User: The target is peptidase S24 from Azospirillum.

Target sequence: MQWPLPVIARPCPVIQVEALVSAGFPSPAADYVEGRIDLTEVLVPHPSSTFTLRVVGHSMVRAGIHDGDFAIVDRSLVARHDDVVVAALDGELVCKRLLRRSGRVYLVAESDDPAYRPIEVTDRDSFEIWGVVTATIRMHRR

Starting antibody Fv, with heavy (HC) and light (LC) chains each numbered sequentially: VH: QVQLVQSGAEVKKPGASVKVSCKASGYTFTKSFMHWVRQAPGQGLEWMGYIEPKFNIAKYNEKFKGKATMTSDTSASTAYMELSSLRSDDTAVYYCARQNQVQGSLDYWGQGTTVTVSS VL: DIVMTQSPSTLSASVGDRVTITCKASQSISEELAWYQQKPGKAPKLLISDADNLQSGVPSRFSGSGSGTEFTLTISSLQPDDFATYFCQQYGPEPLTFGQGTKLEIK

Predicted structure:
Amino acid sequence: MQWPLPVIARPCPVIQVEALVSAGFPSPAADYVEGRIDLTEVLVPHPSSTFTLRVVGHSMVRAGIHDGDFAIVDRSLVARHDDVVVAALDGELVCKRLLRRSGRVYLVAESDDPAYRPIEVTDRDSFEIWGVVTATIRMHRR
Amino acid sequence: QVQLVQSGAEVKKPGASVKVSCKASGYTFTKSFMHWVRQAPGQGLEWMGYIEPKFNIAKYNEKFKGKATMTSDTSASTAYMELSSLRSDDTAVYYCARQNQVQGSLDYWGQGTTVTVSS
Amino acid sequence: DIVMTQSPSTLSASVGDRVTITCKASQSISEELAWYQQKPGKAPKLLISDADNLQSGVPSRFSGSGSGTEFTLTISSLQPDDFATYFCQQYGPEPLTFGQGTKLEIK
Repeated sequence: MQWPLPVIARPCPVIQVEALVSAGFPSPAADYVEGRIDLTEVLVPHPSSTFTLRVVGHSMVRAGIHDGDFAIVDRSLVARHDDVVVAALDGELVCKRLLRRSGRVYLVAESDDPAYRPIEVTDRDSFEIWGVVTATIRMHRR
Repeated sequence: QVQLVQSGAEVKKPGASVKVSCKASGYTFTKSFMHWVRQAPGQGLEWMGYIEPKFNIAKYNEKFKGKATMTSDTSASTAYMELSSLRSDDTAVYYCARQNQVQGSLDYWGQGTTVTVSS
Repeated sequence: DIVMTQSPSTLSASVGDRVTITCKASQSISEELAWYQQKPGKAPKLLISDADNLQSGVPSRFSGSGSGTEFTLTISSLQPDDFATYFCQQYGPEPLTFGQGTKLEIK
């Protein structure tokens, strides 16, 4: 995993189309409504604490997070049970789902590969929740 | 040993402001969130928000946006909460409480700071 | 906001009694629930985290159970030091919310 990079937050207004888009055919065009949103405000509400990471590997594919995606990570958020987090574990950053149960913390992959086993944090000397993944960006067309 | 020591009691008039401090010791200040909780006389506990001390970024219960301002000074290992435009119904005990980074609960609390607003 | 409802609001009991306090969440909070004890003029003290995880230094007569929307705090044999007000608190979705409290009094 590459080192996290801080986000440079500038306004990025874009037109939001308010029609429903289905997997099949879209709605008739006559009912489209246009508005504007600021993508920076949507993705980066806390610029000074927000970082990006390039996701490496396949441990989170069932969460819709794939190799090469950008993870948007906010370090100012309290992590909750069932959040996707970046954790510092044994000197490395990992992206996992956080599970809390009975005073124990588990870092769990979201993958069909049985080689990814839950990591119980109570058996580790160097653990920190580095930040909460609030969004991922997957590039389809370059 | 974790310890949170708050500033002393305050008596204020309506319209004034007050800044409560919470000095932390016994842990790495920047690795835990500091929460603020209030308790009006004879009432239960009410979560006000937290400060993330490394980035000095606060998140508020919507009820207290505009009333409370939470900050931190990492060089002094101290969290602050300022209440503005005080009213009589701001009379309460205000607690700081450390979030446990493993469990997410509030495992250590300050002794509380009584703020009394009267004319 | 998730409403946390405790019952009873007041409980009278004698030393040696087994007492149970219930906390109900308005929607599921998994196990993200804590119990606090508060004595007059003092800060709350964490007793139990994650519904059933007893904190270090808390006597073993305290126990917690529950998941989802219903939770209990049990004191198996009440001692004089246990007369206090007890609060549950959820720490899942923000805003974090507390129950209204249960005052445990000497009968």

All structures and effects on binding here are model predictions, with nothing measured in an assay. What does HC V102D + Q103L do?

Advisor: This mutant is expected to reduce affinity sharply. In CDR-H3, HC V102 hydrogen-bonds through its backbone to target R100 and rests against target V105, while HC Q103 lies against target G103. The mutant cannot be placed reliably. A charge at a nonpolar contact may be costly, but this pair does not separate the two mutations.

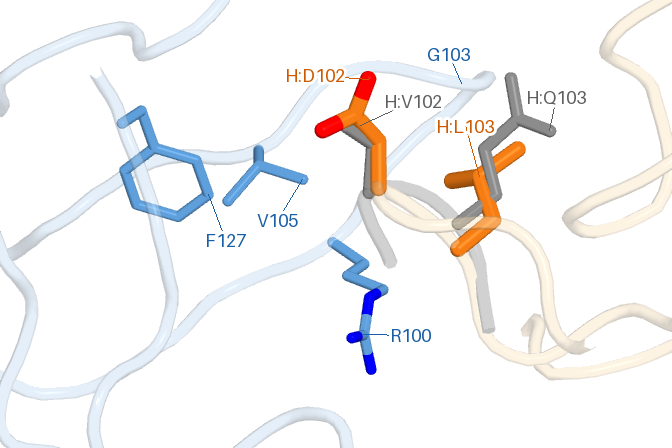
HC V102D + Q103L is overlaid on the earlier pose near target R100, G103, V105 and F127, with old side chains gray, new ones orange and target residues blue. In every panel, a dashed line is a polar contact in that particular model; the discussion ignores those that don't recur across predictions.

User: What about HC K31R + LC E31S?

Advisor: Predicted binding is greatly reduced. HC K31 in CDR-H1 only grazes target E128, and LC E31 in CDR-L1 hydrogen-bonds to the backbone of target S102. Serine may be too short for that bond, but the mutant's placement is uncertain and either mutation could be responsible.

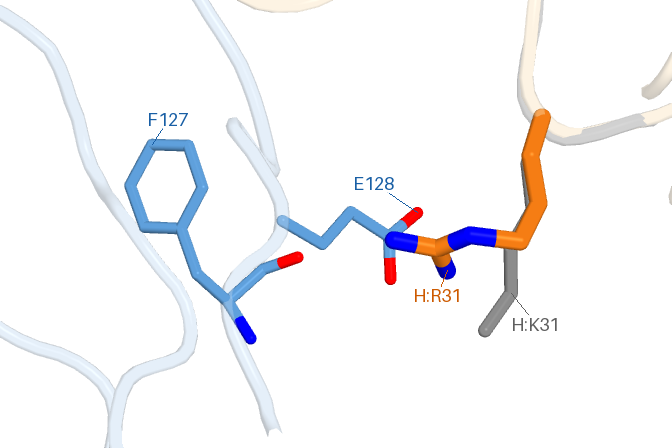
HC K31R is superimposed on the earlier pose beside target F127 and E128.

User: How does HC Q101G fare?

Advisor: It is expected to reduce affinity substantially. HC Q101 in CDR-H3 only brushes target R100 and I129, which hardly explains the loss, and the mutant has no dependable pose. Glycine may loosen the loop that positions neighboring HC V102.

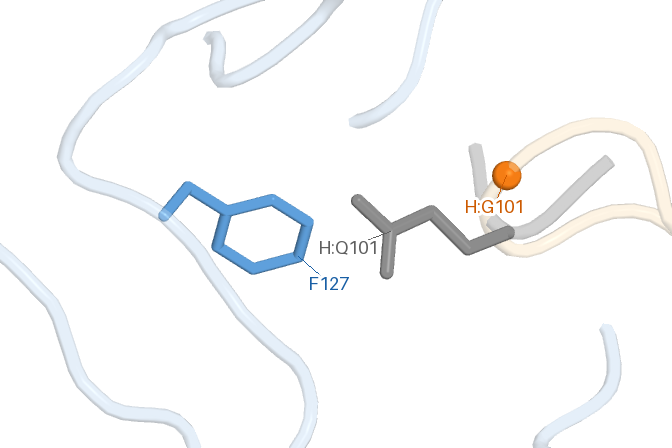
HC Q101G is shown with target F127.

User: And HC F55D + V102D?

Advisor: Predicted binding is strongly reduced. HC F55 in CDR-H2 sits against target S49, F51 and R75, and HC V102 against target V105. No clear binding arrangement emerges with the aspartates. Both replace a hydrophobic group with a strongly hydrated one, which probably suits these surfaces poorly.

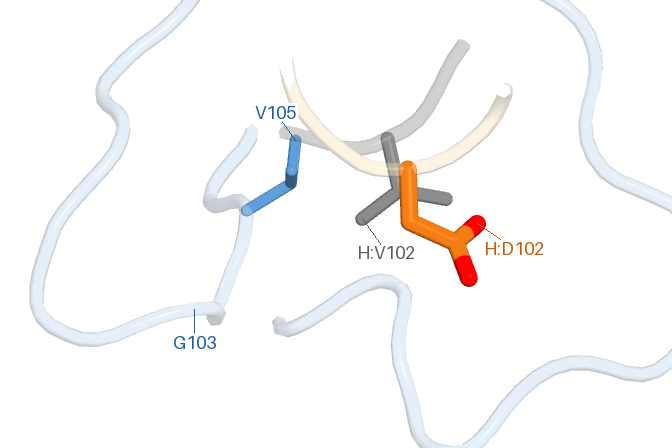
HC V102D is laid over the earlier pose near target G103 and V105.

User: What happens with HC K54E + LC E31D?

Advisor: Predicted binding is reduced. HC K54 in CDR-H2 lies near the similarly charged target R75, so glutamate could in principle relieve repulsion. Shortening LC E31, however, might break its bond to the backbone of target S102. Without a trustworthy pose, neither effect can be confirmed.

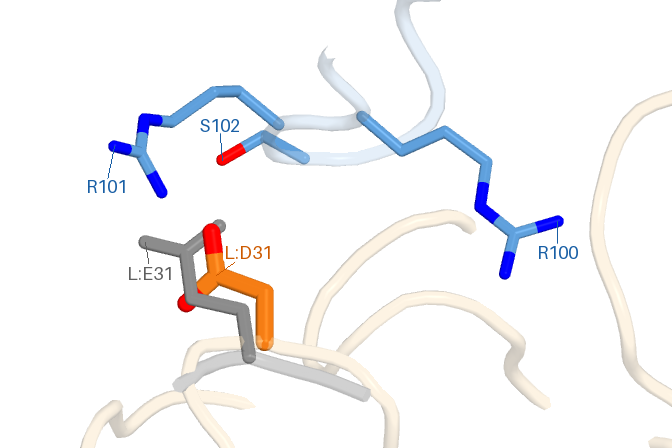
LC E31D appears with target R100, R101 and S102.

User: What does HC V102D do alone?

Advisor: By itself, it is expected to reduce affinity severely, and the complex becomes uncertain. It could therefore account for the losses in both pairs containing it, although its partners are not cleared. Aspartate probably pays to shed water beside target V105, where valine makes a hydrophobic contact.

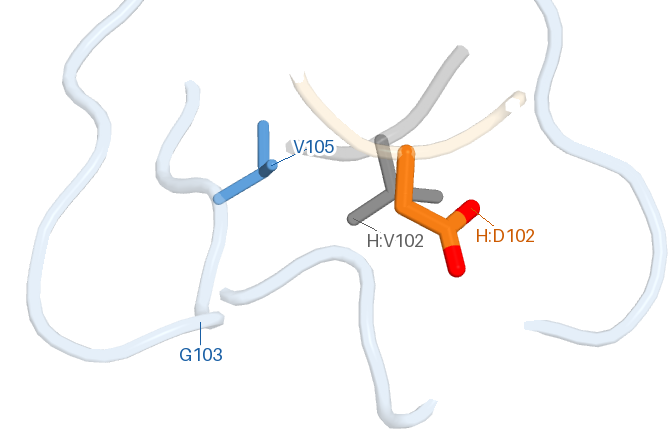
HC V102D alone is overlaid on the earlier pose with target G103 and V105.

User: How about HC K31P + F55P?

Advisor: Predicted binding is much reduced, with no reliable placement. The aromatic ring that meets target S49, F51 and R75 is gone, as is the lysine near target E128. Proline also restricts the backbone and may distort either loop.

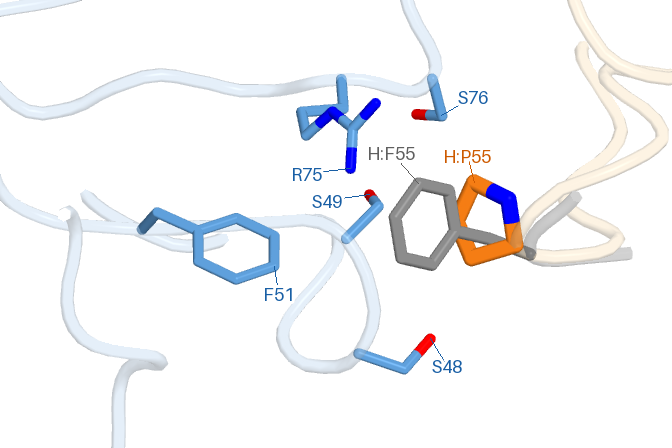
HC F55P is superimposed on the earlier pose among target S48, S49, F51, R75 and S76.

User: What is the effect of HC K31N?

Advisor: This mutation is expected to reduce affinity markedly. The lysine's faint contact with target E128 does not explain so large a change, and the asparagine's contacts are unresolved. Lost charge attraction is possible, though the mutant carrying HC K31R keeps that charge and also fares poorly.

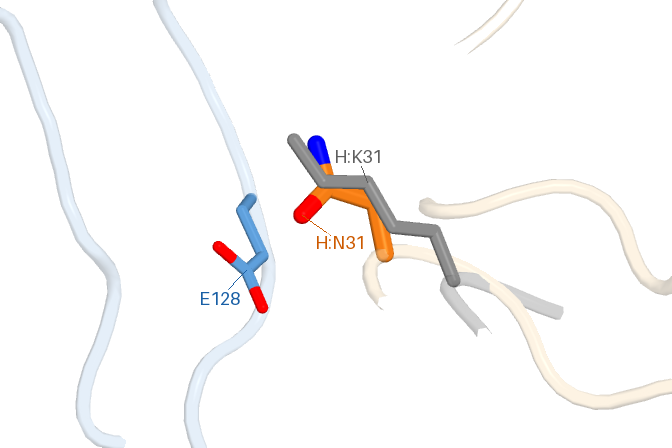
HC K31N is drawn beside target E128.

User: And HC Q101W?

Advisor: Predicted binding is reduced, though less than with glycine. Glutamine lightly touches target R100 and I129, while tryptophan cannot be positioned with confidence. Since both a tiny and a bulky replacement lose ground, glutamine's size and polarity may suit this spot.

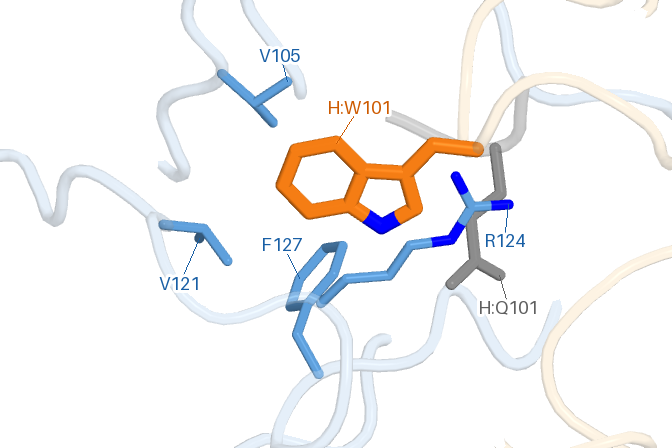
HC Q101W is shown with target V105, V121, R124 and F127.

User: What comes of HC E52L + K54Y?

Advisor: The pair is expected to reduce affinity greatly, so the starting design remains the running best. In CDR-H2, HC E52 leans on target S76 and HC K54 neighbors target R75. The new contacts are uncertain. Removing the like charge again brings no net benefit, although a second mutation clouds the reading each time.

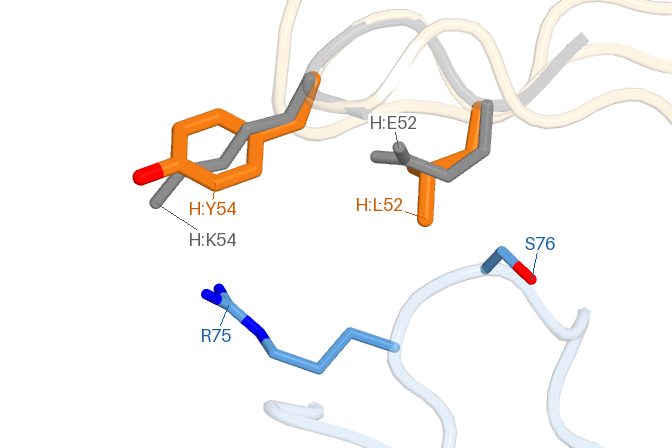
HC E52L + K54Y is laid over the earlier pose near target R75 and S76.

User: What about LC N53Y?

Advisor: Predicted binding is greatly improved, and this mutant becomes the running best. In CDR-L2, asparagine contacts target G103, whereas tyrosine covers both target S102 and G103. These small loop residues leave the backbone accessible, probably offering a good surface for a flat ring. The gain comes even though LC E31 loses its hydrogen bond to the backbone of target S102.

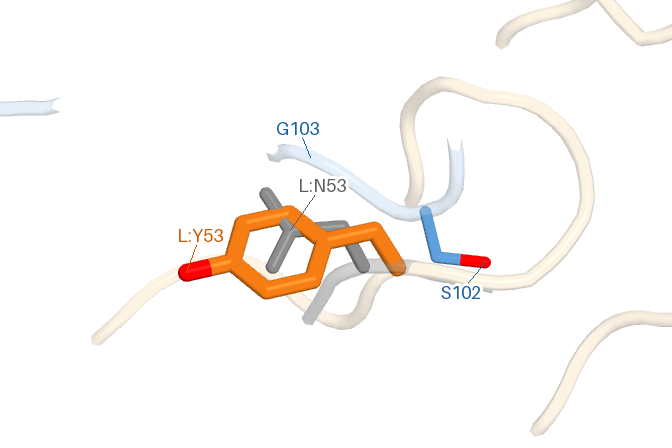
LC N53Y appears beside target S102 and G103.

User: How does LC P93D compare with that?

Advisor: Predicted binding is essentially unchanged, and the mutation is not kept. Proline and aspartate alike only skim target R80 from CDR-L3, so the added charge forms no salt bridge. Elsewhere, HC Q103 settles against target G103 and LC S30 gains a hydrogen bond to target H81, without net benefit.

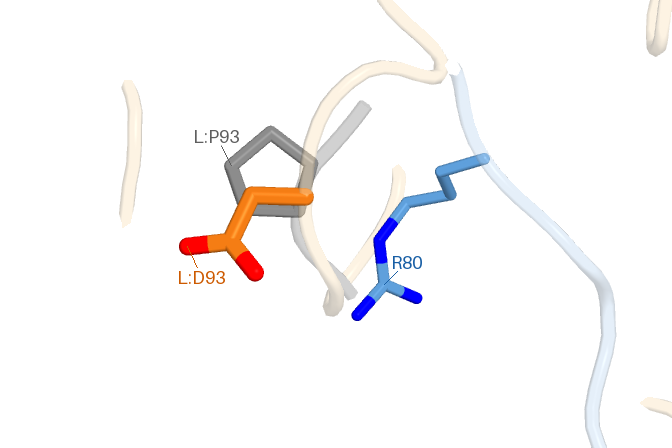
LC P93D is drawn with target R80.

User: What does HC F55V do?

Advisor: It is expected to reduce affinity steeply, and leaves the pose in doubt. Valine is hydrophobic but probably too small to span target S49, F51 and R75. Phenylalanine also offers an aromatic face, which generally pairs well with other rings and with arginine.

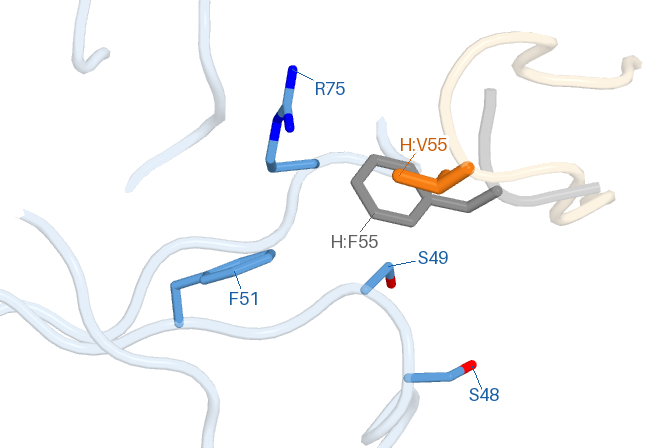
HC F55V is shown among target S48, S49, F51 and R75.

User: And HC V102E?

Advisor: Predicted binding is heavily reduced. In the running best, HC V102 keeps its backbone bond to target R100 and lies against target F127. Glutamate, like aspartate, yields no convincing complex, suggesting that this hydrophobic patch disfavors a carboxylate at either length.

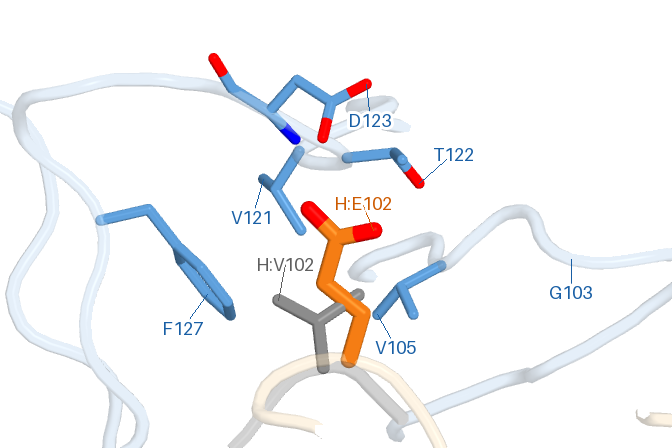
HC V102E is overlaid on the earlier pose with target G103, V105, V121, T122, D123 and F127.

User: What happens with LC G92K?

Advisor: This mutation is expected to enhance affinity, and it joins LC N53Y in the running best. The CDR-L3 glycine's backbone hydrogen bond to target R80 gives way to a glancing contact from lysine, while LC E94 now lies against that arginine. HC F33 loses contact with target S76, and LC E32 loses its bond to the backbone of target H81. The benefit may be indirect, through a loop shape that presents LC E94 better.

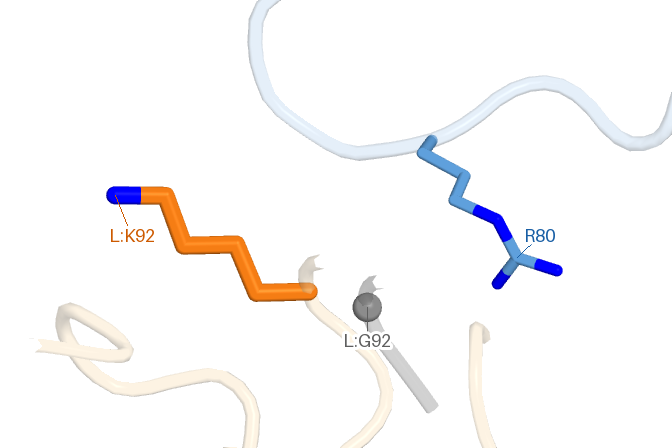
LC G92K appears beside target R80.

User: How does HC V102L + LC E32Q fare?

Advisor: Predicted binding is improved, and both mutations are kept. Leucine retains the backbone bond to target R100 and reaches target F127, which valine no longer rests against in the design carrying LC G92K. In CDR-L1, LC Q32 preserves the contact with target H81 and adds a hydrogen bond to the backbone of target R100, plausibly because its amide can donate one. Either mutation, or both, could supply the gain.

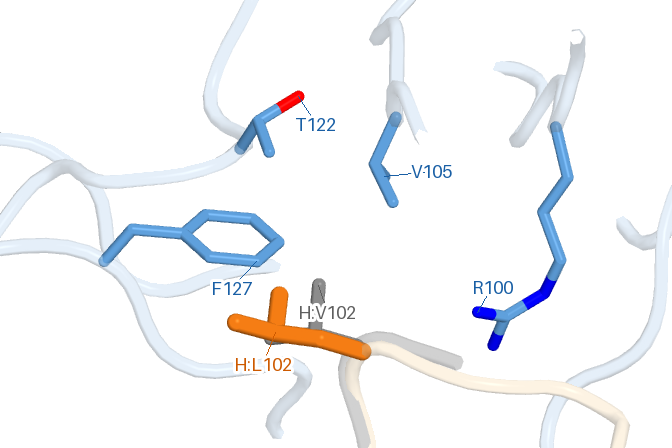
HC V102L is shown with target R100, V105, T122 and F127.

User: Which design is best overall?

Advisor: It is the one carrying HC V102L + LC E32Q + LC N53Y + LC G92K. Its predicted binding is greatly improved over the start, and its interface is modelled with confidence.

Its sequence is: VH: QVQLVQSGAEVKKPGASVKVSCKASGYTFTKSFMHWVRQAPGQGLEWMGYIEPKFNIAKYNEKFKGKATMTSDTSASTAYMELSSLRSDDTAVYYCARQNQLQGSLDYWGQGTTVTVSS VL: DIVMTQSPSTLSASVGDRVTITCKASQSISEQLAWYQQKPGKAPKLLISDADYLQSGVPSRFSGSGSGTEFTLTISSLQPDDFATYFCQQYKPEPLTFGQGTKLEIK

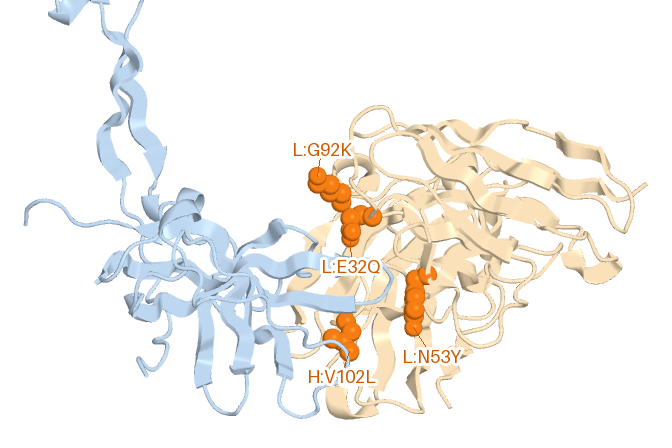
The whole final complex shows the target in pale blue and the binder in pale orange, with side chains that differ from the start as orange spheres.

User: What does this target want from a binder?

Advisor: The predictions favor an aromatic ring at HC 55 against target S49, F51 and R75, and another at LC 53 over target S102 and G103, the largest gain from a single mutation. At HC 102 they favor an aliphatic side chain that reaches target F127 while its backbone bonds to target R100.

Around these, HC F33, Y50 and Q99 gather on target V78, and HC E52 and I57 meet target S76. Polar groups hold the target backbone: HC Q101 at target I129, LC Q32 at target R100 and LC D50 at target G103. LC D52 hydrogen-bonds to target S102, and LC E94 forms a salt bridge with target R80, perhaps helped by lysine at LC 92.

The predictions argue against acidic residues at HC 102, shrinking HC F55, glycine or tryptophan at HC 101, and asparagine at HC 31. Those last two positions show that a residue with little target contact is not necessarily free to change.